# Recognizing the acidic loops of a DUF2513 protein

The site on this DUF2513 domain-containing protein, from a Gemmatimonadales bacterium, poses a problem of mixed chemistry: a binder must engage loops rich in carboxylates, interspersed with exposed backbone, nonpolar side chains and a strand-borne arginine. All structures and effects on binding described here come from computational prediction, not laboratory measurement.

Target sequence: MKRDSILLARILKTIEAAPYDFSDTPLDLDLEGYSEDAIAYHVLLLHEAGMITASTHGISDDGRIRPRPIRLTWKGHEYLERTANGMSEEA

Starting 86-residue minibinder: SSERVFRRAARGMRRVVRFVERFGPTEEEREFAEEVEDKVYEKLASLPPEKQREYGREFSRIKEIKDKEEHIKRGIKLLKKVLAEQ

The binder meets the site mainly through helices 1 and 3. Target residues are always labelled as such; all others belong to the binder.

## R8E+R11N

If R8E+R11N is made, binding is predicted to be poorer than at the start. In helix 1, R8 rests against target L27, while R11 forms a salt bridge with target D30 and hydrogen-bonds to the backbone of target L29. The candidate cannot be placed reliably, perhaps because it sheds positive charge beside an acidic loop.

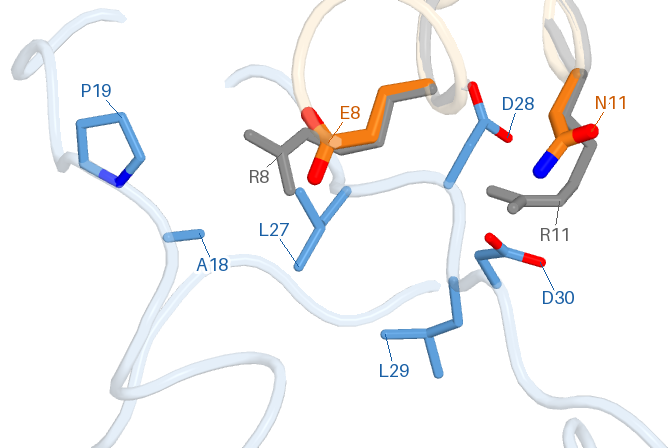
R8E+R11N overlaid on the earlier pose near target L27, L29 and D30, with old side chains gray, new ones orange and target residues blue. Only one of the repeated predictions is pictured each time, with dashes for its possible hydrogen bonds; the text counts only contacts that most of the models share.

## R4A+K66Q

The predicted effect of R4A+K66Q is favorable. In helix 1, R4 only grazes target A17, and alanine makes no lasting contact. Loop residue 66 goes from leaning on target H57 to hydrogen-bonding with its backbone, while R7 loses a salt bridge to target D30. The new bond may explain the gain, although neither mutation is tested alone. This candidate becomes the running best.

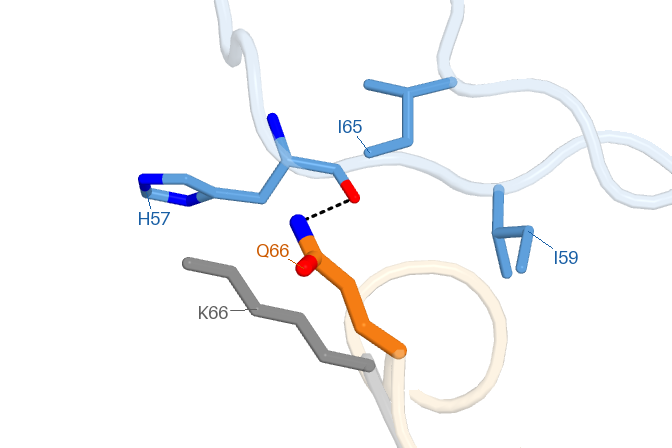
K66Q beside target H57, I59 and I65.

## R57E+Q66N

Following R57E+Q66N, the target is expected to be bound far worse than by the running best. R57, in helix 3, pairs with target D21, which glutamate would plausibly repel. Asparagine may also be too short to reach the backbone of target H57. No dependable pose emerges to test either idea.

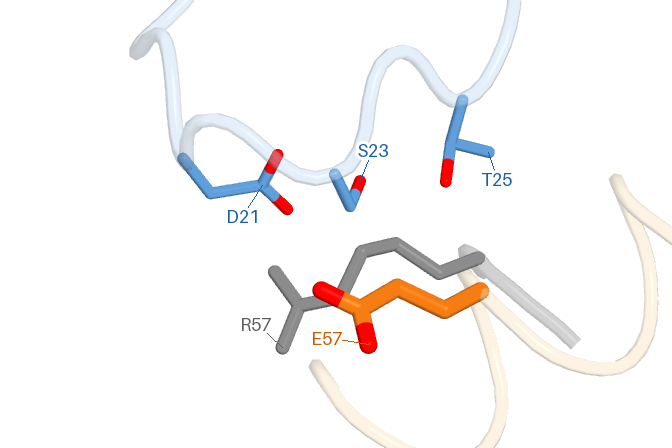
R57E beside target D21, S23 and T25.

## R57Y+E64R

If you make R57Y+E64R, predicted binding drops sharply. Both helix 3 residues form salt bridges, R57 with target D21 and E64 with target R68. The new geometry is uncertain, but tyrosine carries no charge, and arginine at 64 would face another cation.

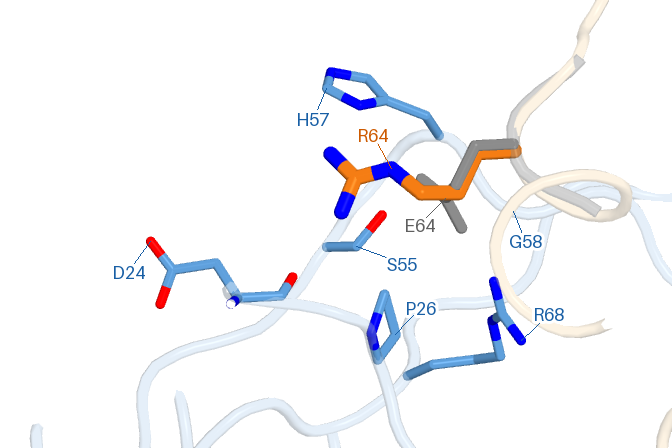
E64R overlaid on the earlier pose near target S55, H57 and R68.

## F19L+E64F

F19L+E64F is predicted to leave the binder holding the target far less tightly. F19, in helix 1, lies against target I59 and D61, while E64 hydrogen-bonds to target S55 besides pairing with target R68. The candidate's placement is unresolved. Leucine may cover less surface, and phenylalanine can supply neither polar bond.

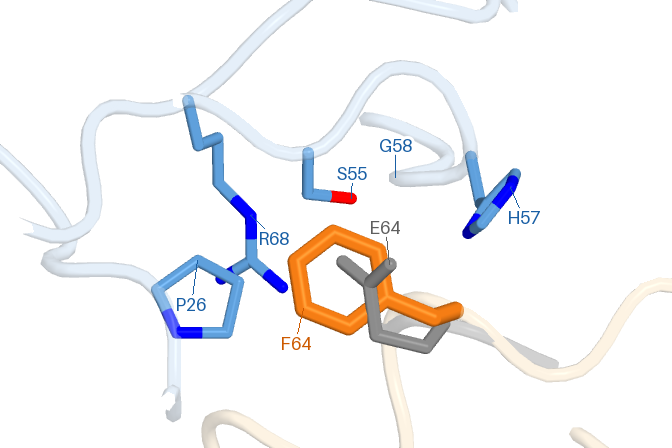
E64F overlaid on the earlier pose near target S55, H57 and R68.

## I65M

After I65M, the binder is expected to bind more loosely. Loop residue I65 only brushes target I59, yet the methionine candidate has no convincing docked arrangement. The contacts do not explain this loss.

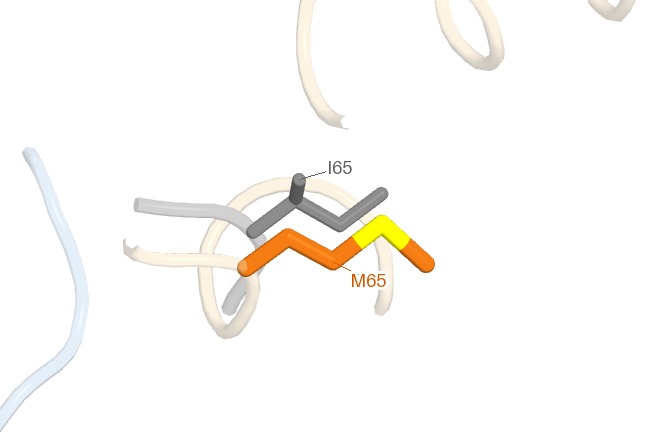
I65M, with no target residue near enough to draw.

## R22K+S60D

If R22K+S60D is made, binding is predicted to be much poorer. R22, in helix 1, touches target D62. S60, in helix 3, hydrogen-bonds to target R68 and the backbone of target P26. No reliable pose results; one possible cause is that aspartate removes a hydroxyl donor and brings negative charge near target D28.

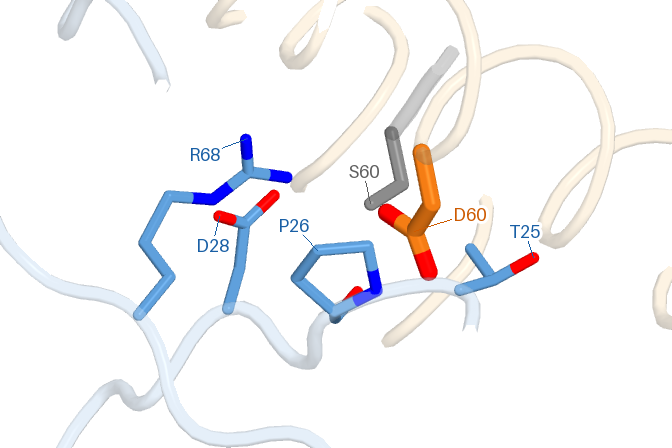
S60D beside target T25, P26, D28 and R68.

## R22P+I65T

The computed effect of R22P+I65T is strongly detrimental. The old contacts, R22 with target D62 and I65 with target I59, are modest, and the new ones cannot be assigned. Proline may distort helix 1, although threonine could share the blame.

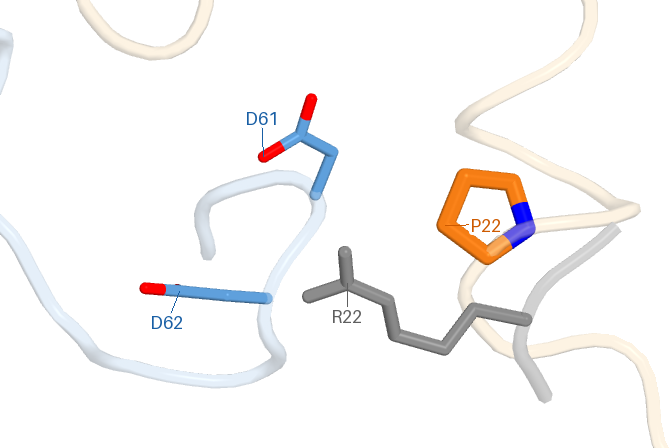
R22P overlaid on the earlier pose near target D61 and D62.

## R15Q+E64Q

Following R15Q+E64Q, the target is expected to be bound far more weakly. R15, in helix 1, bridges to target D28 and E36, and E64 to target R68. The candidate finds no clear placement, suggesting that a neutral amide cannot replace the charge at one or both positions.

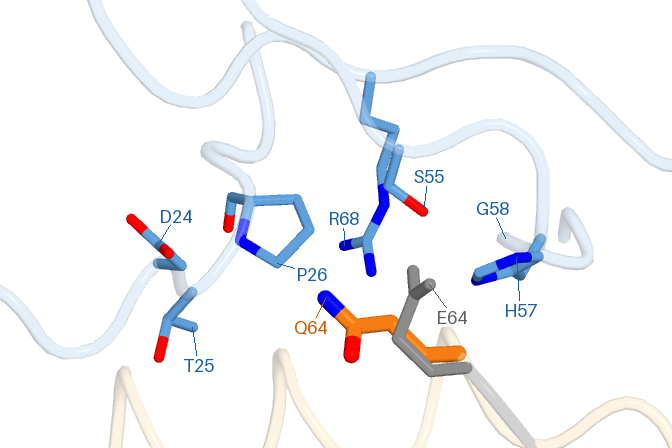
E64Q overlaid on the earlier pose near target S55, H57 and R68.

## R11K+F19L

If you make R11K+F19L, predicted binding falls steeply. R11 engages target L29 and D30, and F19 covers target I59 and D61; their replacements cannot be located with confidence. Lysine preserves the charge, so the lost aromatic ring is a reasonable suspect, though not an isolated one.

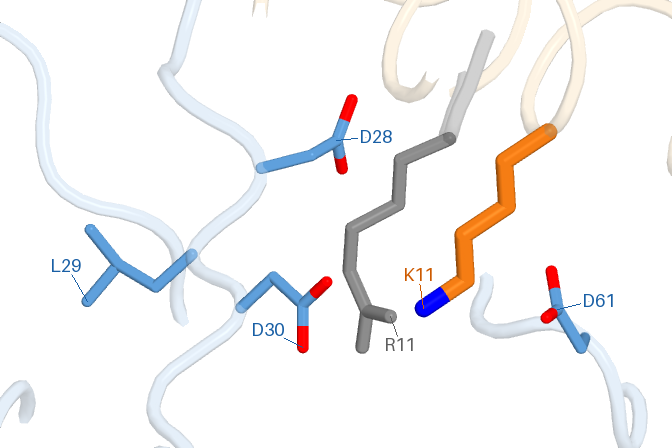
R11K beside target D28, L29, D30 and D61.

## R57S

R57S is predicted to leave the binder holding the target about as tightly. Serine gives up the salt bridge to target D21 and scarcely reaches target T25, while Q66 gains a contact with target I65. That bridge therefore appears dispensable. The running best remains R4A+K66Q.

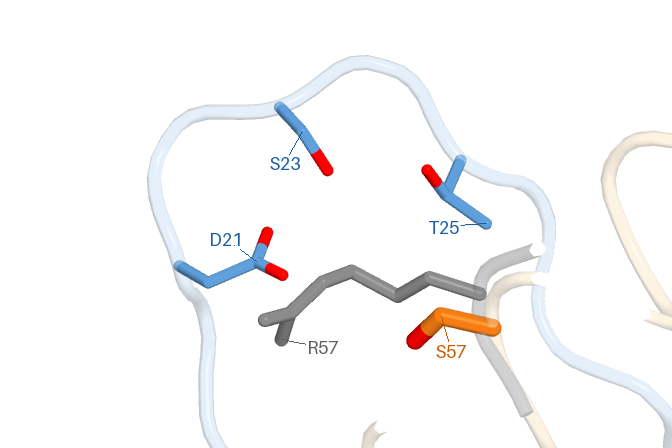
R57S beside target D21, S23 and T25.

## K63A

After K63A, the binder is expected to bind far more tightly. K63, in helix 3, forms a salt bridge with target D28 but also holds its charge close to target R68. Alanine keeps the packing against that arginine and the backbone-to-backbone hydrogen bond with target I59, so relief of repulsion plausibly outweighs the lost bridge.

Helix 1 contacts shift too. R11 leaves target D30 for target D28, and R15 loses its bridge to target E36, touching target D61 and itself nearing target R68. K63A is carried forward.

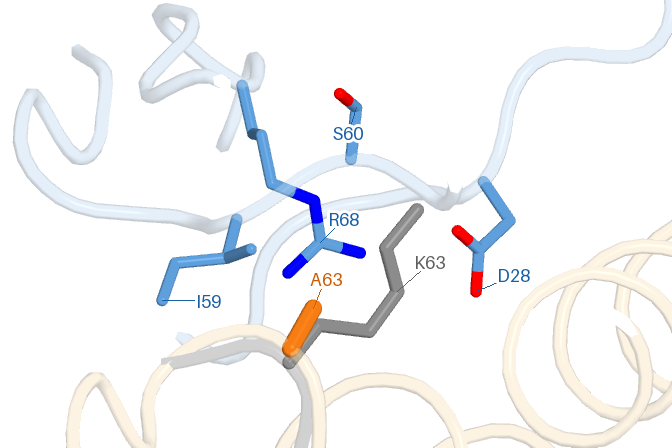
K63A beside target D28, I59, S60 and R68.

## R11K+R57K

If R11K+R57K is made, binding is predicted to be better. Both salt bridges survive, from position 11 to target E36 and from position 57 to target D21. K11 also lies along target D28, L29 and D30, whereas arginine touched target D28 and E36. This fit to the loop may help, but the credit belongs to the pair, and both mutations join the running best.

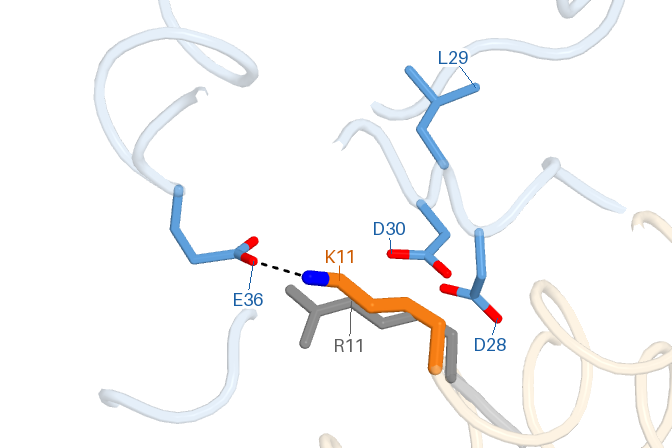
R11K beside target D28, L29, D30 and E36.

## K11N+F19Y

The modelled effect of K11N+F19Y is severely detrimental. N11 gains a hydrogen bond to the backbone of target L29 but forfeits the bridge to target E36. Y19 keeps target I59 and loses target D61. Elsewhere, R15 picks up target E36, while A63 parts from target R68 and E64 loses its hydrogen bond to target H57. The new contacts apparently fail to repay the losses.

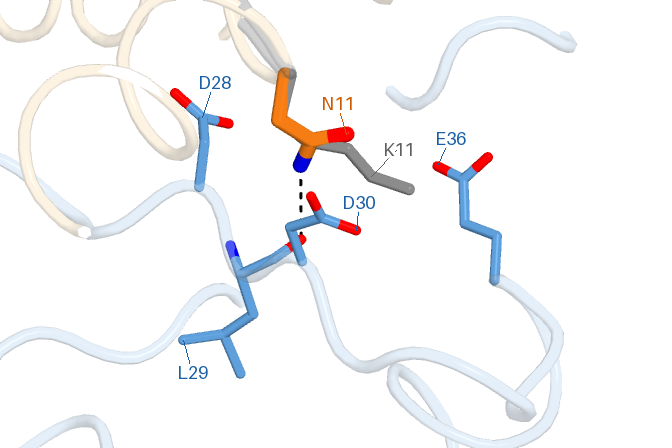
K11N beside target D28, L29, D30 and E36.

## R15T

Following R15T, the target is expected to be bound far worse than by the running best. R15 pairs with target D28 and lies against target S60 and D61. Short, neutral threonine presumably cannot span these two loop segments, and no trustworthy pose is found.

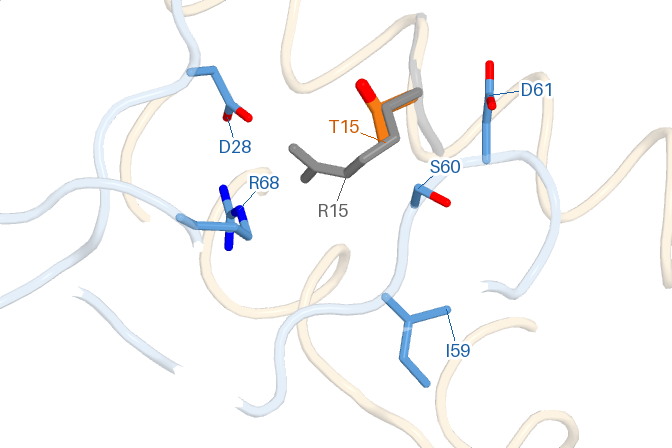
R15T overlaid on the earlier pose near target D28, S60 and D61.

## R15K

If you make R15K, predicted binding goes down sharply. Lysine could in principle still pair with target D28, yet the complex becomes ill-defined. Charge alone seems insufficient here: arginine's longer reach and flat guanidinium group, able to donate several hydrogen bonds, probably matter.

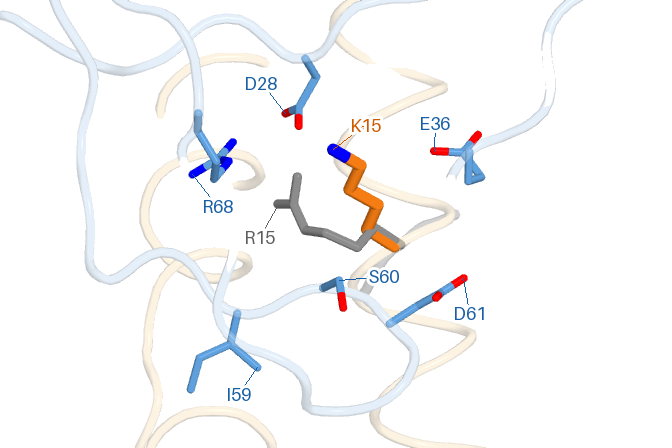
R15K overlaid on the earlier pose near target D28, E36, S60 and D61.

## S60I

S60I is predicted to leave the binder gripping the target much less tightly. Isoleucine touches target T25, P26, D28 and R68, but serine's hydrogen bonds to target P26 and R68 vanish, and R7, R15 and A63 each lose a contact. Nonpolar bulk appears to be a poor exchange for bonds to these polar groups.

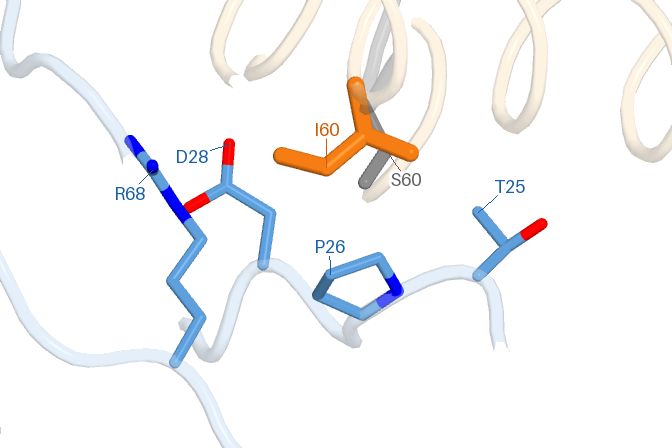
S60I beside target T25, P26, D28 and R68.

## K57P+S60E

After K57P+S60E, the binder is expected to bind far more loosely. The mutations remove the cation facing target D21 and the hydroxyl serving target P26 and R68. With the pose in doubt, plausible causes include proline disrupting helix 3 and glutamate crowding target D28.

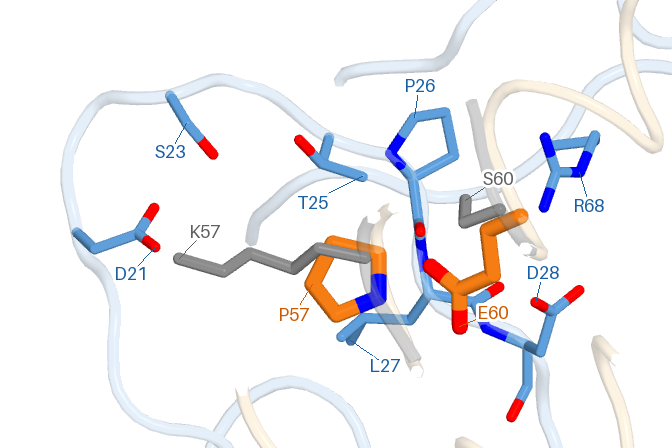
K57P+S60E overlaid on the earlier pose near target D21, P26, D28 and R68.

## R8Q

If R8Q is made, binding is predicted to be comparable. R8 only skims target A18, P19, L27 and D28, and glutamine settles against the last of these. H71 gains a contact with target I59, while K11, A63 and E64 each lose an interaction. The changes seem to balance, and R8Q is not retained.

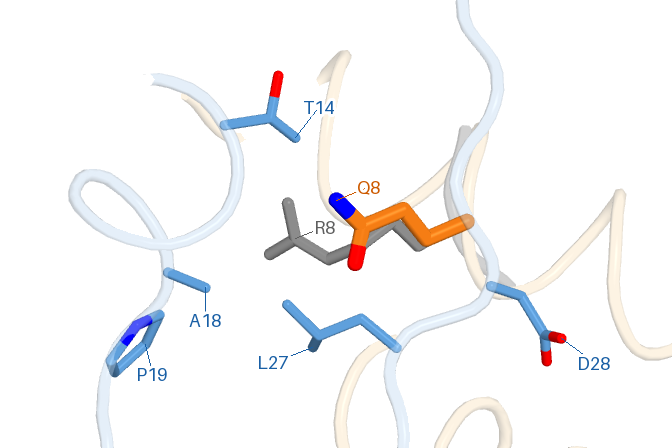
R8Q beside target A18, P19, L27 and D28.

## What the site asks of a binder

The best design overall carries R4A+R11K+R57K+K63A+K66Q. It has a confidently modelled interface and is predicted to bind far better than the start.

Final sequence: SSEAVFRRAAKGMRRVVRFVERFGPTEEEREFAEEVEDKVYEKLASLPPEKQREYGKEFSRIAEIQDKEEHIKRGIKLLKKVLAEQ

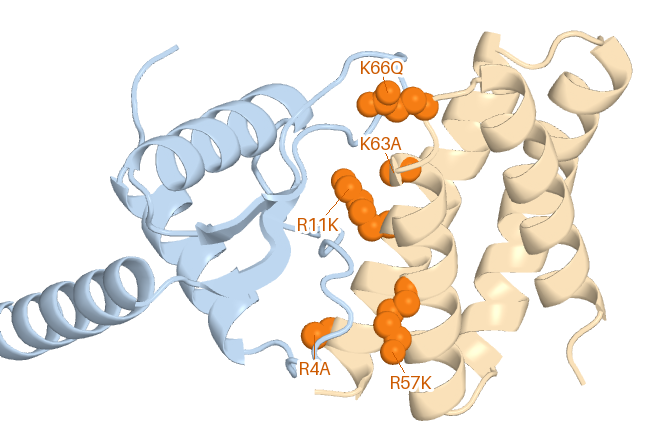
The final complex, with the target pale blue, the binder pale orange and the mutated side chains as orange spheres.

On helix 1, the predictions favor cations matched to the target's acids: arginine specifically at 15 for target D28, lysine at 11 for target E36, and R22 for target D61. Phenylalanine at 19 covers target I59 and D61, and its replacements fare badly, though always alongside another mutation.

On helix 3, they favor a small hydroxyl at 60 for target P26 and R68, a small neutral residue at 63, and glutamate at 64 for target S55, H57 and R68. In the following loop, glutamine at 66 reaches the backbone of target H57, and isoleucine at 65 is preferred to methionine. Position 8 tolerates glutamine and position 57 serine.

The predictions discourage helical prolines, acids facing the acidic loops, bulk at 60, and positive charge at 63 or 64 beside target R68. A salt bridge on this surface is best judged together with the charges that surround it.